The target was a bacterial MobA-like NTP transferase domain-containing protein.

Target sequence: MRTDLILMASGYSRRFQGNKLLYELEGMPLIAHTLQKLASLKQDKLIVVTQYDEIAKLAIAYGAVVIANPYADEGQAASIRLGIAHSTGDQALLCVADQPYLKLSTLQKLLKRSDGEHIICTSCNGSYRNPAIFPRKYYRELLELQGEQGGKQLLKKYTETVLSVECDSHQLRDIDQKTDI

Starting minibinder sequence: DDEIELAKIQLKLILKDLEPVLKKVEDNPELAALAKEAIEDLKNIIESFEKQGKELLEKRKAKNGKYSEKELQNIQSIVESATTGLASLVAEIQ

Structure prediction before any mutation:
């Protein structure tokens, strides 16, 4: 079963001075923590969707295919659409770039739980979170997302068939400002 | 799920994604030529695929059957060729 890894890295850094994804955390850029883990999964394709040239250069160094996102102002649906348009495997793992504490073991559990049929997502205290795996039968619906819609729309629609991997809240902590570190 | 319709949507989105790439490099003759070639190649792929896809879809509906594994691999390889072409062009710009 072939898995495409999609890292959504087009978000704005409204509460950082400069691009938060390039802010050094423990000796490397914030996004590199996630890139390193995704690259080590050795899946068929690592896709990085970004509007930032500096992120594009870094992603290429990790062996990623970069898709430029000129539509970042339109909302997160454009980022998902771009990643899925370039996905040719049997399933896609959608991951956000601002969760630097996510463990490789959690990503491995998501892949191990995947079956090509069910949406597999991380959960924390009963709430569905990123990252999540979507089988290709959901790609048309992902490509129809608009504006600020995201994978959450499908998690909500298919909640009775979604499978989950429980994870501690620290791993899923997103970074929006320097005090979040 | 209809793999031909999915592939049509993907190919058209990949073609749309080439337009801003061409605009970004229009002042560089070498990169602009590569982008224009990629756009033309993809337009030809889409046109051929739409004709081939209509014929396959009609056969499937008439037979109430599934795509063969080879047909699915061929459909997916067409999309893969298109996305590889765009990815190579984006990498050249960097």
């Amino acid at each position: 079963m072939r898995t495409d890894l999609i890292l959504m890295a087009s978000g704005y850094s409204r509460r950082f001075q400069g691009n938060k994804l390039l802010y050094e955390l423990e000796g490397m850029p914030l996004i590199a923590h996630t890139l390193q883990k995704l690259a080590s999964l050795k899946q068929d394709k690592l896709i990085v969707v970004t509007q930032y040239d500096e992120i594009a250069k870094l992603a290429i160094a990790y062996g990623a295919v970069v898709i430029a996102n000129p539509y970042a102002d339109e909302g997160q649906a454009a980022s998902i659409r771009l990643g899925i348009a370039h996905s040719t495997g049997d399933q896609a793992l959608l991951c956000v770039a601002d969760q630097p504490y996510l463990k490789l073991s959690t990503l491995q559990k998501l892949l191990k739980r995947s079956d090509g049929e069910h949406i597999i997502c991380t959960s924390c205290n009963g709430s569905y979170r990123n990252p999540a795996i979507f089988p290709r039968k959901y790609y048309r619906e992902l490509l129809e997302l608009q504006g600020e819609q995201g994978g959450k729309q499908l998690l909500k629609k298919y909640t009775e068939t979604v499978l989950s991997v429980e994870c501690d809240s620290h791993q899923l902590r997103d970074i929006d400002q320097k005090t979040d570190i | 799920d209809d793999e031909i319709e999915l592939a049509k949507i993907q190919l058209k989105l990949i073609l749309k994604d080439l337009e801003p790439v061409l605009k970004k490099v229009e002042d560089n003759p070498e990169l602009a030529a590569l982008a224009k070639e990629a756009i033309e190649d993809l337009k030809n792929i889409i046109e051929s695929f739409e004709k081939q896809g209509k014929e396959l879809l009609e056969k499937r509906k008439a037979k109430n059957g599934k795509y063969s594994e080879k047909e699915l691999q061929n459909i997916q390889s067409i999309v893969e060729s298109a996305t590889t072409g765009l990815a190579s062009l984006v990498a050249e710009i960097q």

All structures and effects on binding described here were computed, not measured.

The first mutant carried T83S in helix 3 of the binder, where the threonine had rested against target H86. Predicted affinity increased, and this mutant became the template, the design on which further substitutions were made. The serine stayed against H86 and formed hydrogen bonds to both it and target K45, although binder D17 lost its hydrogen bond to H86 and binder E80 moved off target T88. Removing the methyl group probably let the hydroxyl turn toward its polar partners.

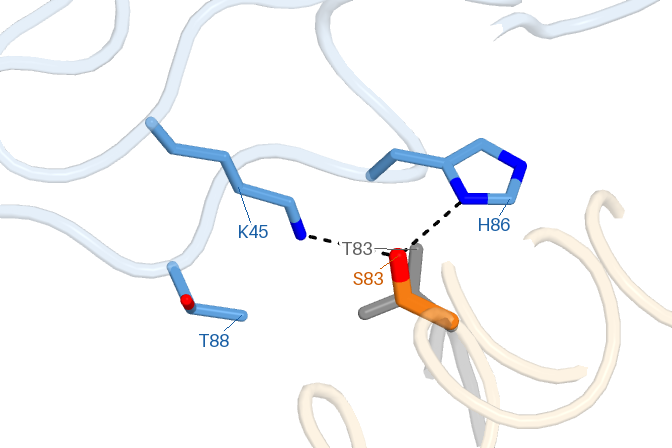
T83S beside target K45, H86 and T88, with the old side chain in gray, the new one in orange and target residues in blue. These views use one predicted model apiece and draw its polar contacts as dashes; some don't hold up in repeat predictions, and the text doesn't count them.

Q76R, also in helix 3, replaced a glutamine that lay against target R136. The mutant ranked higher and became the template. The arginine kept that contact and made a salt bridge with target D90, while binder E80 returned to target T88. The new charge pair apparently outweighed any repulsion from the nearby positive charge of R136.

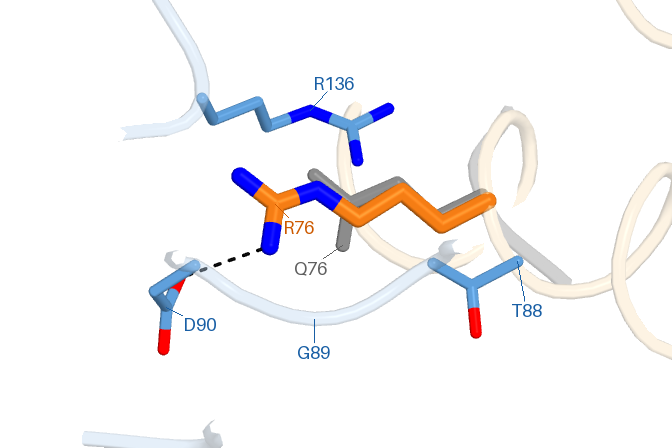
Q76R with target T88, G89, D90 and R136.

In helix 1, L13I changed a leucine that contacted target A85. The substitution was predicted to be tolerated, with no clear gain, so the template was kept. Isoleucine met the same alanine, suggesting that either branched shape could cover this small nonpolar spot.

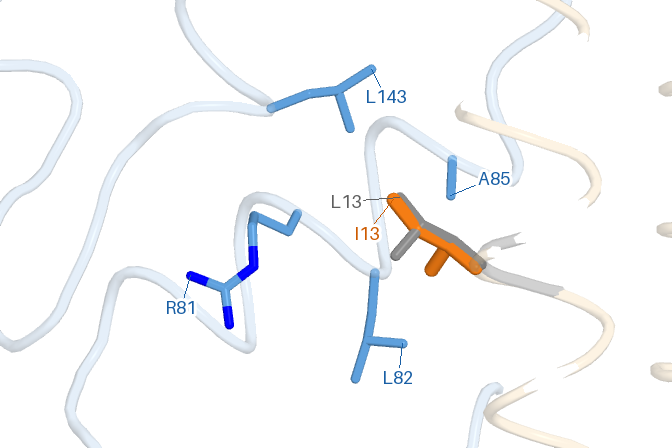
L13I with target R81, L82, A85 and L143.

N74T altered a helix 3 asparagine that had no consistent contact with the target. Predicted affinity was essentially unchanged, and the template stayed. The threonine found no steady partner either, which likely explained the indifference. Binder A87 lost its contact with target V65 at no evident cost.

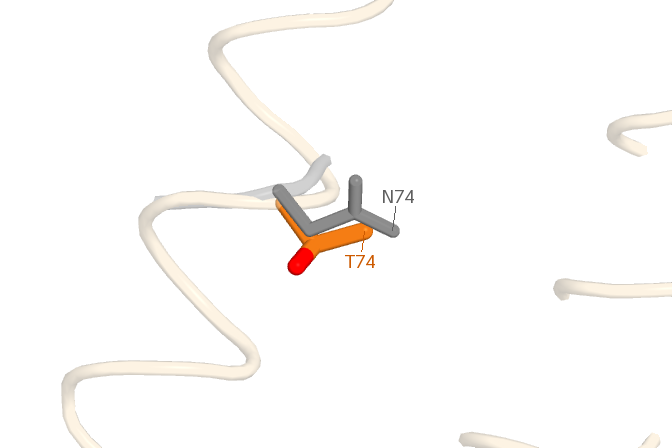
N74T, with no target residue near enough to be shown.

E80D shortened a helix 3 glutamate that formed a salt bridge with target K45 and both touched and hydrogen-bonded to target T88. The mutant ranked about level with the template and was not carried forward. Aspartate reproduced these interactions, so the carboxylate seemed able to reach its partners from either side-chain length.

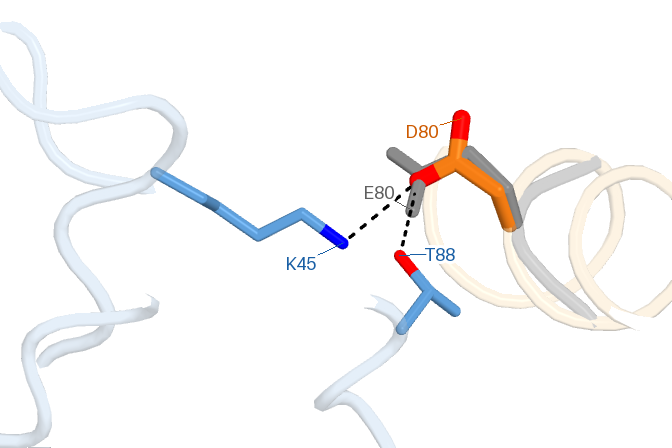
E80D with target K45 and T88.

V79K+L86R put positive charges at two nonpolar positions of helix 3, where the valine had leaned on target T88 and the leucine on target H86. The pair was disfavored by the calculation and dropped. The lysine only grazed target S87 and T88, whereas the arginine still lay against H86. Binder R76 also shifted its packing from target R136 to target R2, another positive residue. Looser packing and extra charge near a basic patch may both have hurt, but the effects of the two substitutions could not be separated.

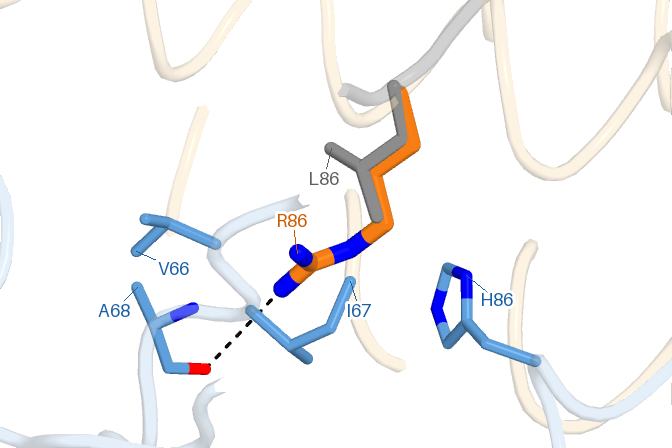
L86R with target V66, I67, A68 and H86.

L6E replaced a helix 1 leucine nestled against target R136, Y139 and R140. Predicted affinity was far lower, and the leucine was retained. No reliable bound arrangement emerged, so the glutamate's contacts could not be described. The aromatic ring and the arginines' hydrocarbon stems probably needed a nonpolar partner, however attractive their neighborhood looked for an acid.

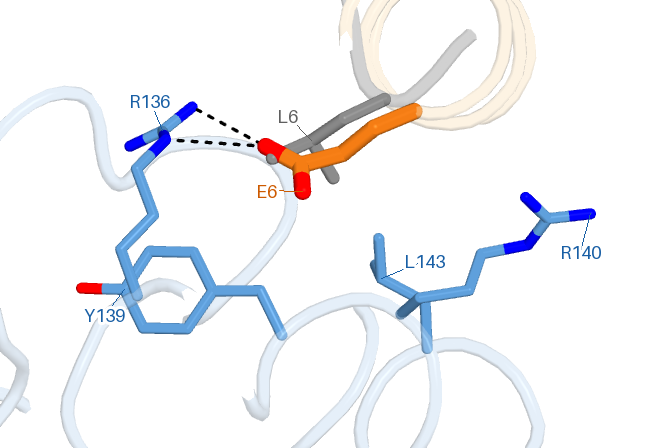
L6E with target R136, Y139, R140 and L143.

I14Y introduced an aromatic ring into helix 1 where isoleucine had touched target H86. This mutant ranked far lower and was set aside. The tyrosine contacted target A85 and H86 and hydrogen-bonded to the A85 backbone, and binder E80 gained a salt bridge with target R2. However, binder Q10 traded its hydrogen bond to the target I84 backbone for one to A85, binder S83 lost its bond to target K45, and binder D17 left target L82. The bulky ring seemed to win its contacts by displacing better-placed neighbors.

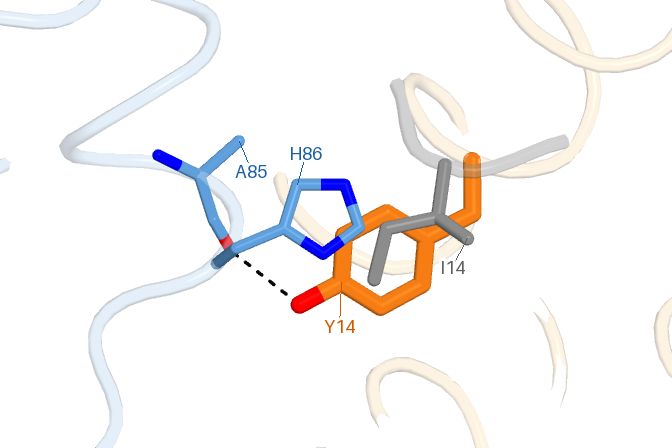
I14Y with target A85 and H86.

D17P+R76K changed a helix 1 aspartate that touched target L82, along with the arginine that paired with target D90 beside R136. Predicted affinity hardly moved, and the template was unchanged. The lysine preserved the arginine's interactions, and the proline settled against target P70 and Y71. Binder I14 reached target A85 and the backbone of binder K16 hydrogen-bonded to Y71, while binder E80 and A87 no longer packed against target T88 and V65, respectively. Gains and losses may have canceled.

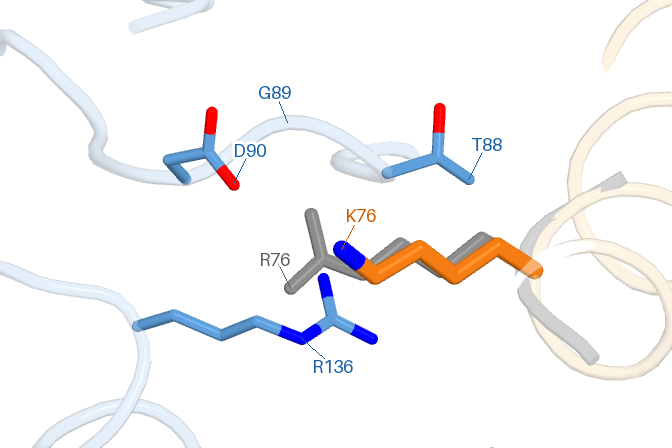
R76K with target T88, G89, D90 and R136.

In I9E+A87V, the helix 1 isoleucine had lain along target R140 and the helix 3 alanine against target V65. The combination was predicted to be damaging and was not kept. Both new residues held those contacts, and binder E5 also met R140. The new glutamate added a salt bridge with R140 but sat near the like charge of target E144. Elsewhere, binder K24 lost its salt bridge with target D53, and binder D17 and E80 lost their packing against target L82 and T88. Repulsion at the glutamate or a shift caused by the larger valine could have been responsible, as neither was tried alone.

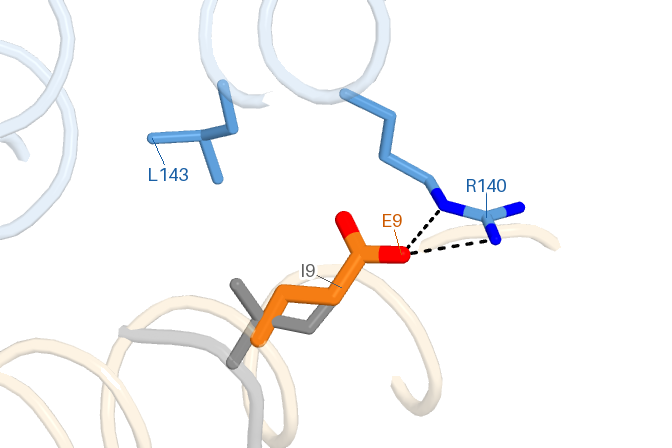
I9E with target R140 and L143.

Q10A trimmed a helix 1 glutamine that hydrogen-bonded to the backbone of target I84 and S87 and rested on target A85. Predicted affinity decreased, so the glutamine stayed. Alanine still touched A85, but its methyl group could not make those bonds, which was the likely cause. Binder L6 also exchanged target R140 for L143, binder A87 left target V65, and the binder K16 backbone bonded to target Y71.

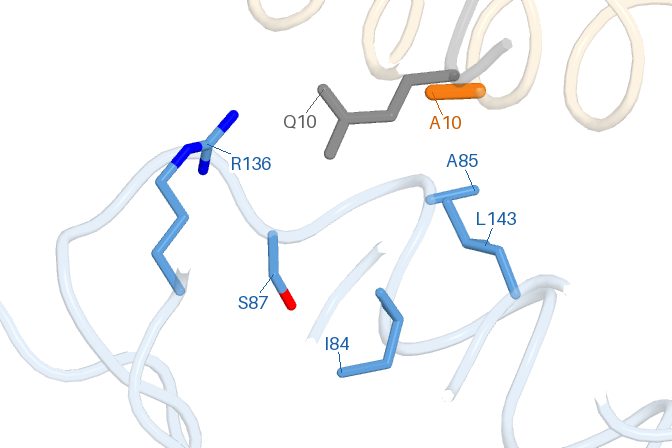
Q10A with target I84, A85, S87, R136 and L143.

K16I+R76K replaced a helix 1 lysine lying against target Y71 and the arginine that bridged to target D90. The calculation strongly disfavored this mutant, and it was discarded. The isoleucine scarcely reached Y71 and binder D17 came off target L82, while the new lysine kept the salt bridge. A long, flexible chain may have suited the tyrosine ring better than a short, branched one. Still, neither substitution was isolated, since R76K had been tolerated only in company with D17P.

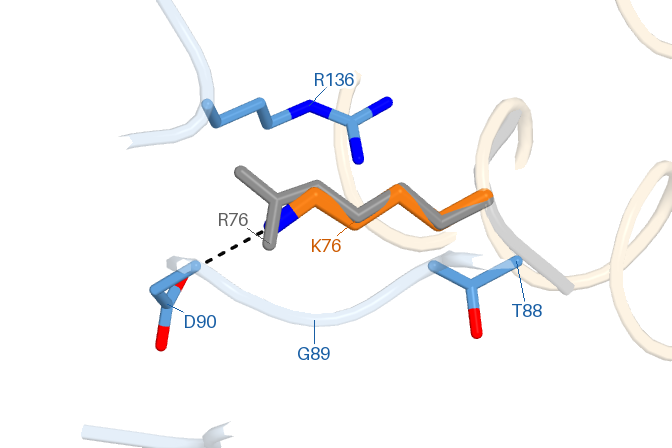
R76K alongside target T88, G89, D90 and R136.

E5D shortened a helix 1 glutamate that only brushed target R140. The predicted effect was neutral, and the template remained in place. Aspartate made equally little contact, as might be expected at the rim of the interface.

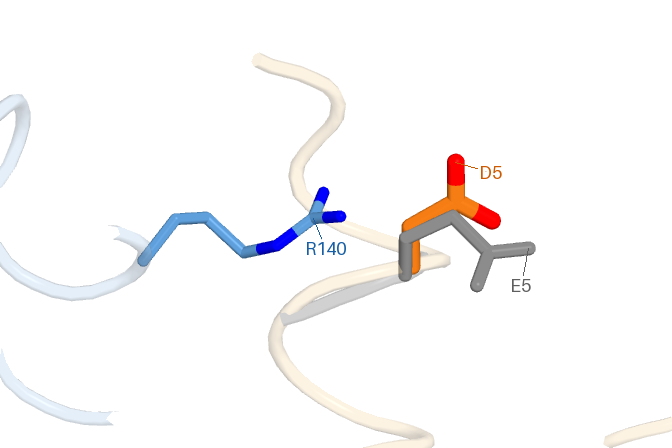
E5D with target R140.

K24R exchanged the helix 1 lysine that formed a salt bridge with target D53. The mutant ranked about the same and was not adopted. Arginine maintained the bridge, though binder A87 slipped off target V65. Either positive side chain appeared adequate here.

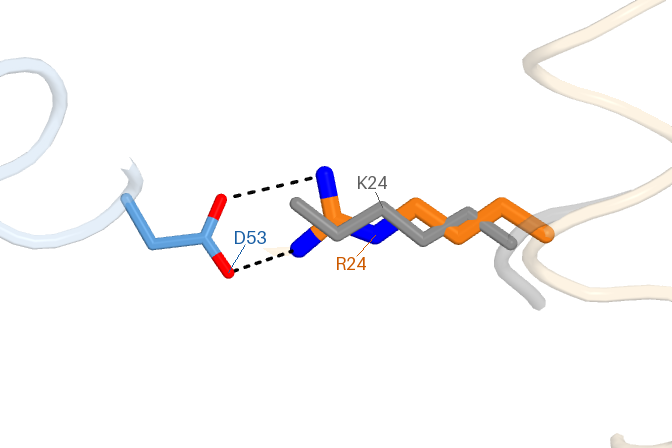
K24R with target D53.

L13I+L86Q replaced the leucines that contacted target A85 and H86, respectively. Predicted affinity was higher, and the mutant became the template. The isoleucine stayed on A85, and the glutamine both lay against H86 and hydrogen-bonded to it. Binder I14 gained contact with A85, and the binder K16 backbone bonded to target Y71. Because L13I alone had been neutral on the same template, the gain probably came from L86Q, whose uncharged amide could complement the histidine ring, though a joint effect remained possible.

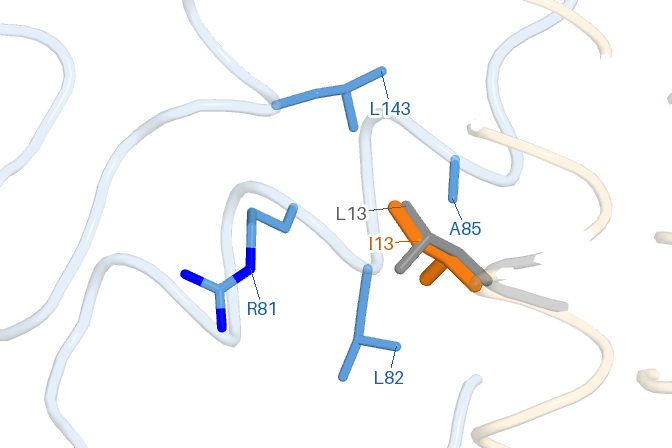
L13I alongside target R81, L82, A85 and L143.

The best design overall carried L13I+Q76R+T83S+L86Q. It ranked far higher than the starting design, and its interface was modelled with confidence.

Final sequence: DDEIELAKIQLKIILKDLEPVLKKVEDNPELAALAKEAIEDLKNIIESFEKQGKELLEKRKAKNGKYSEKELQNIRSIVESASTGQASLVAEIQ

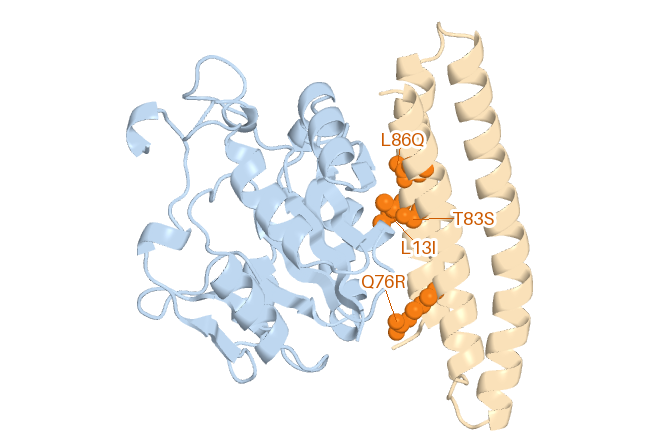
The final complex, with the target in pale blue, the binder in pale orange and the side chains that differ from the start as orange spheres.

In binder helix 1, the predictions favored a nonpolar L6 against target R136, Y139 and R140, an amide at Q10 to bond to the target backbone at I84 and S87, and aliphatic residues at positions 13 and 14 over target A85 and H86. Either lysine or arginine served at position 24, opposite target D53. In helix 3, they favored neutral hydrogen-bonding side chains around target H86, namely a small S83 that also reached target K45 and probably Q86. A positive residue at position 76 suited target D90, and either acid at position 80 suited target K45 and T88. Peripheral binder positions 5 and 74 tolerated the mild changes tried.

The predictions argued against an acid at binder position 6, a bulky ring at 14 and removal of the amide at 10. With less certainty, because these were tried only in pairs, they also argued for keeping I9, K16, V79 and A87 and for avoiding added positive charge at binder positions 79 and 86.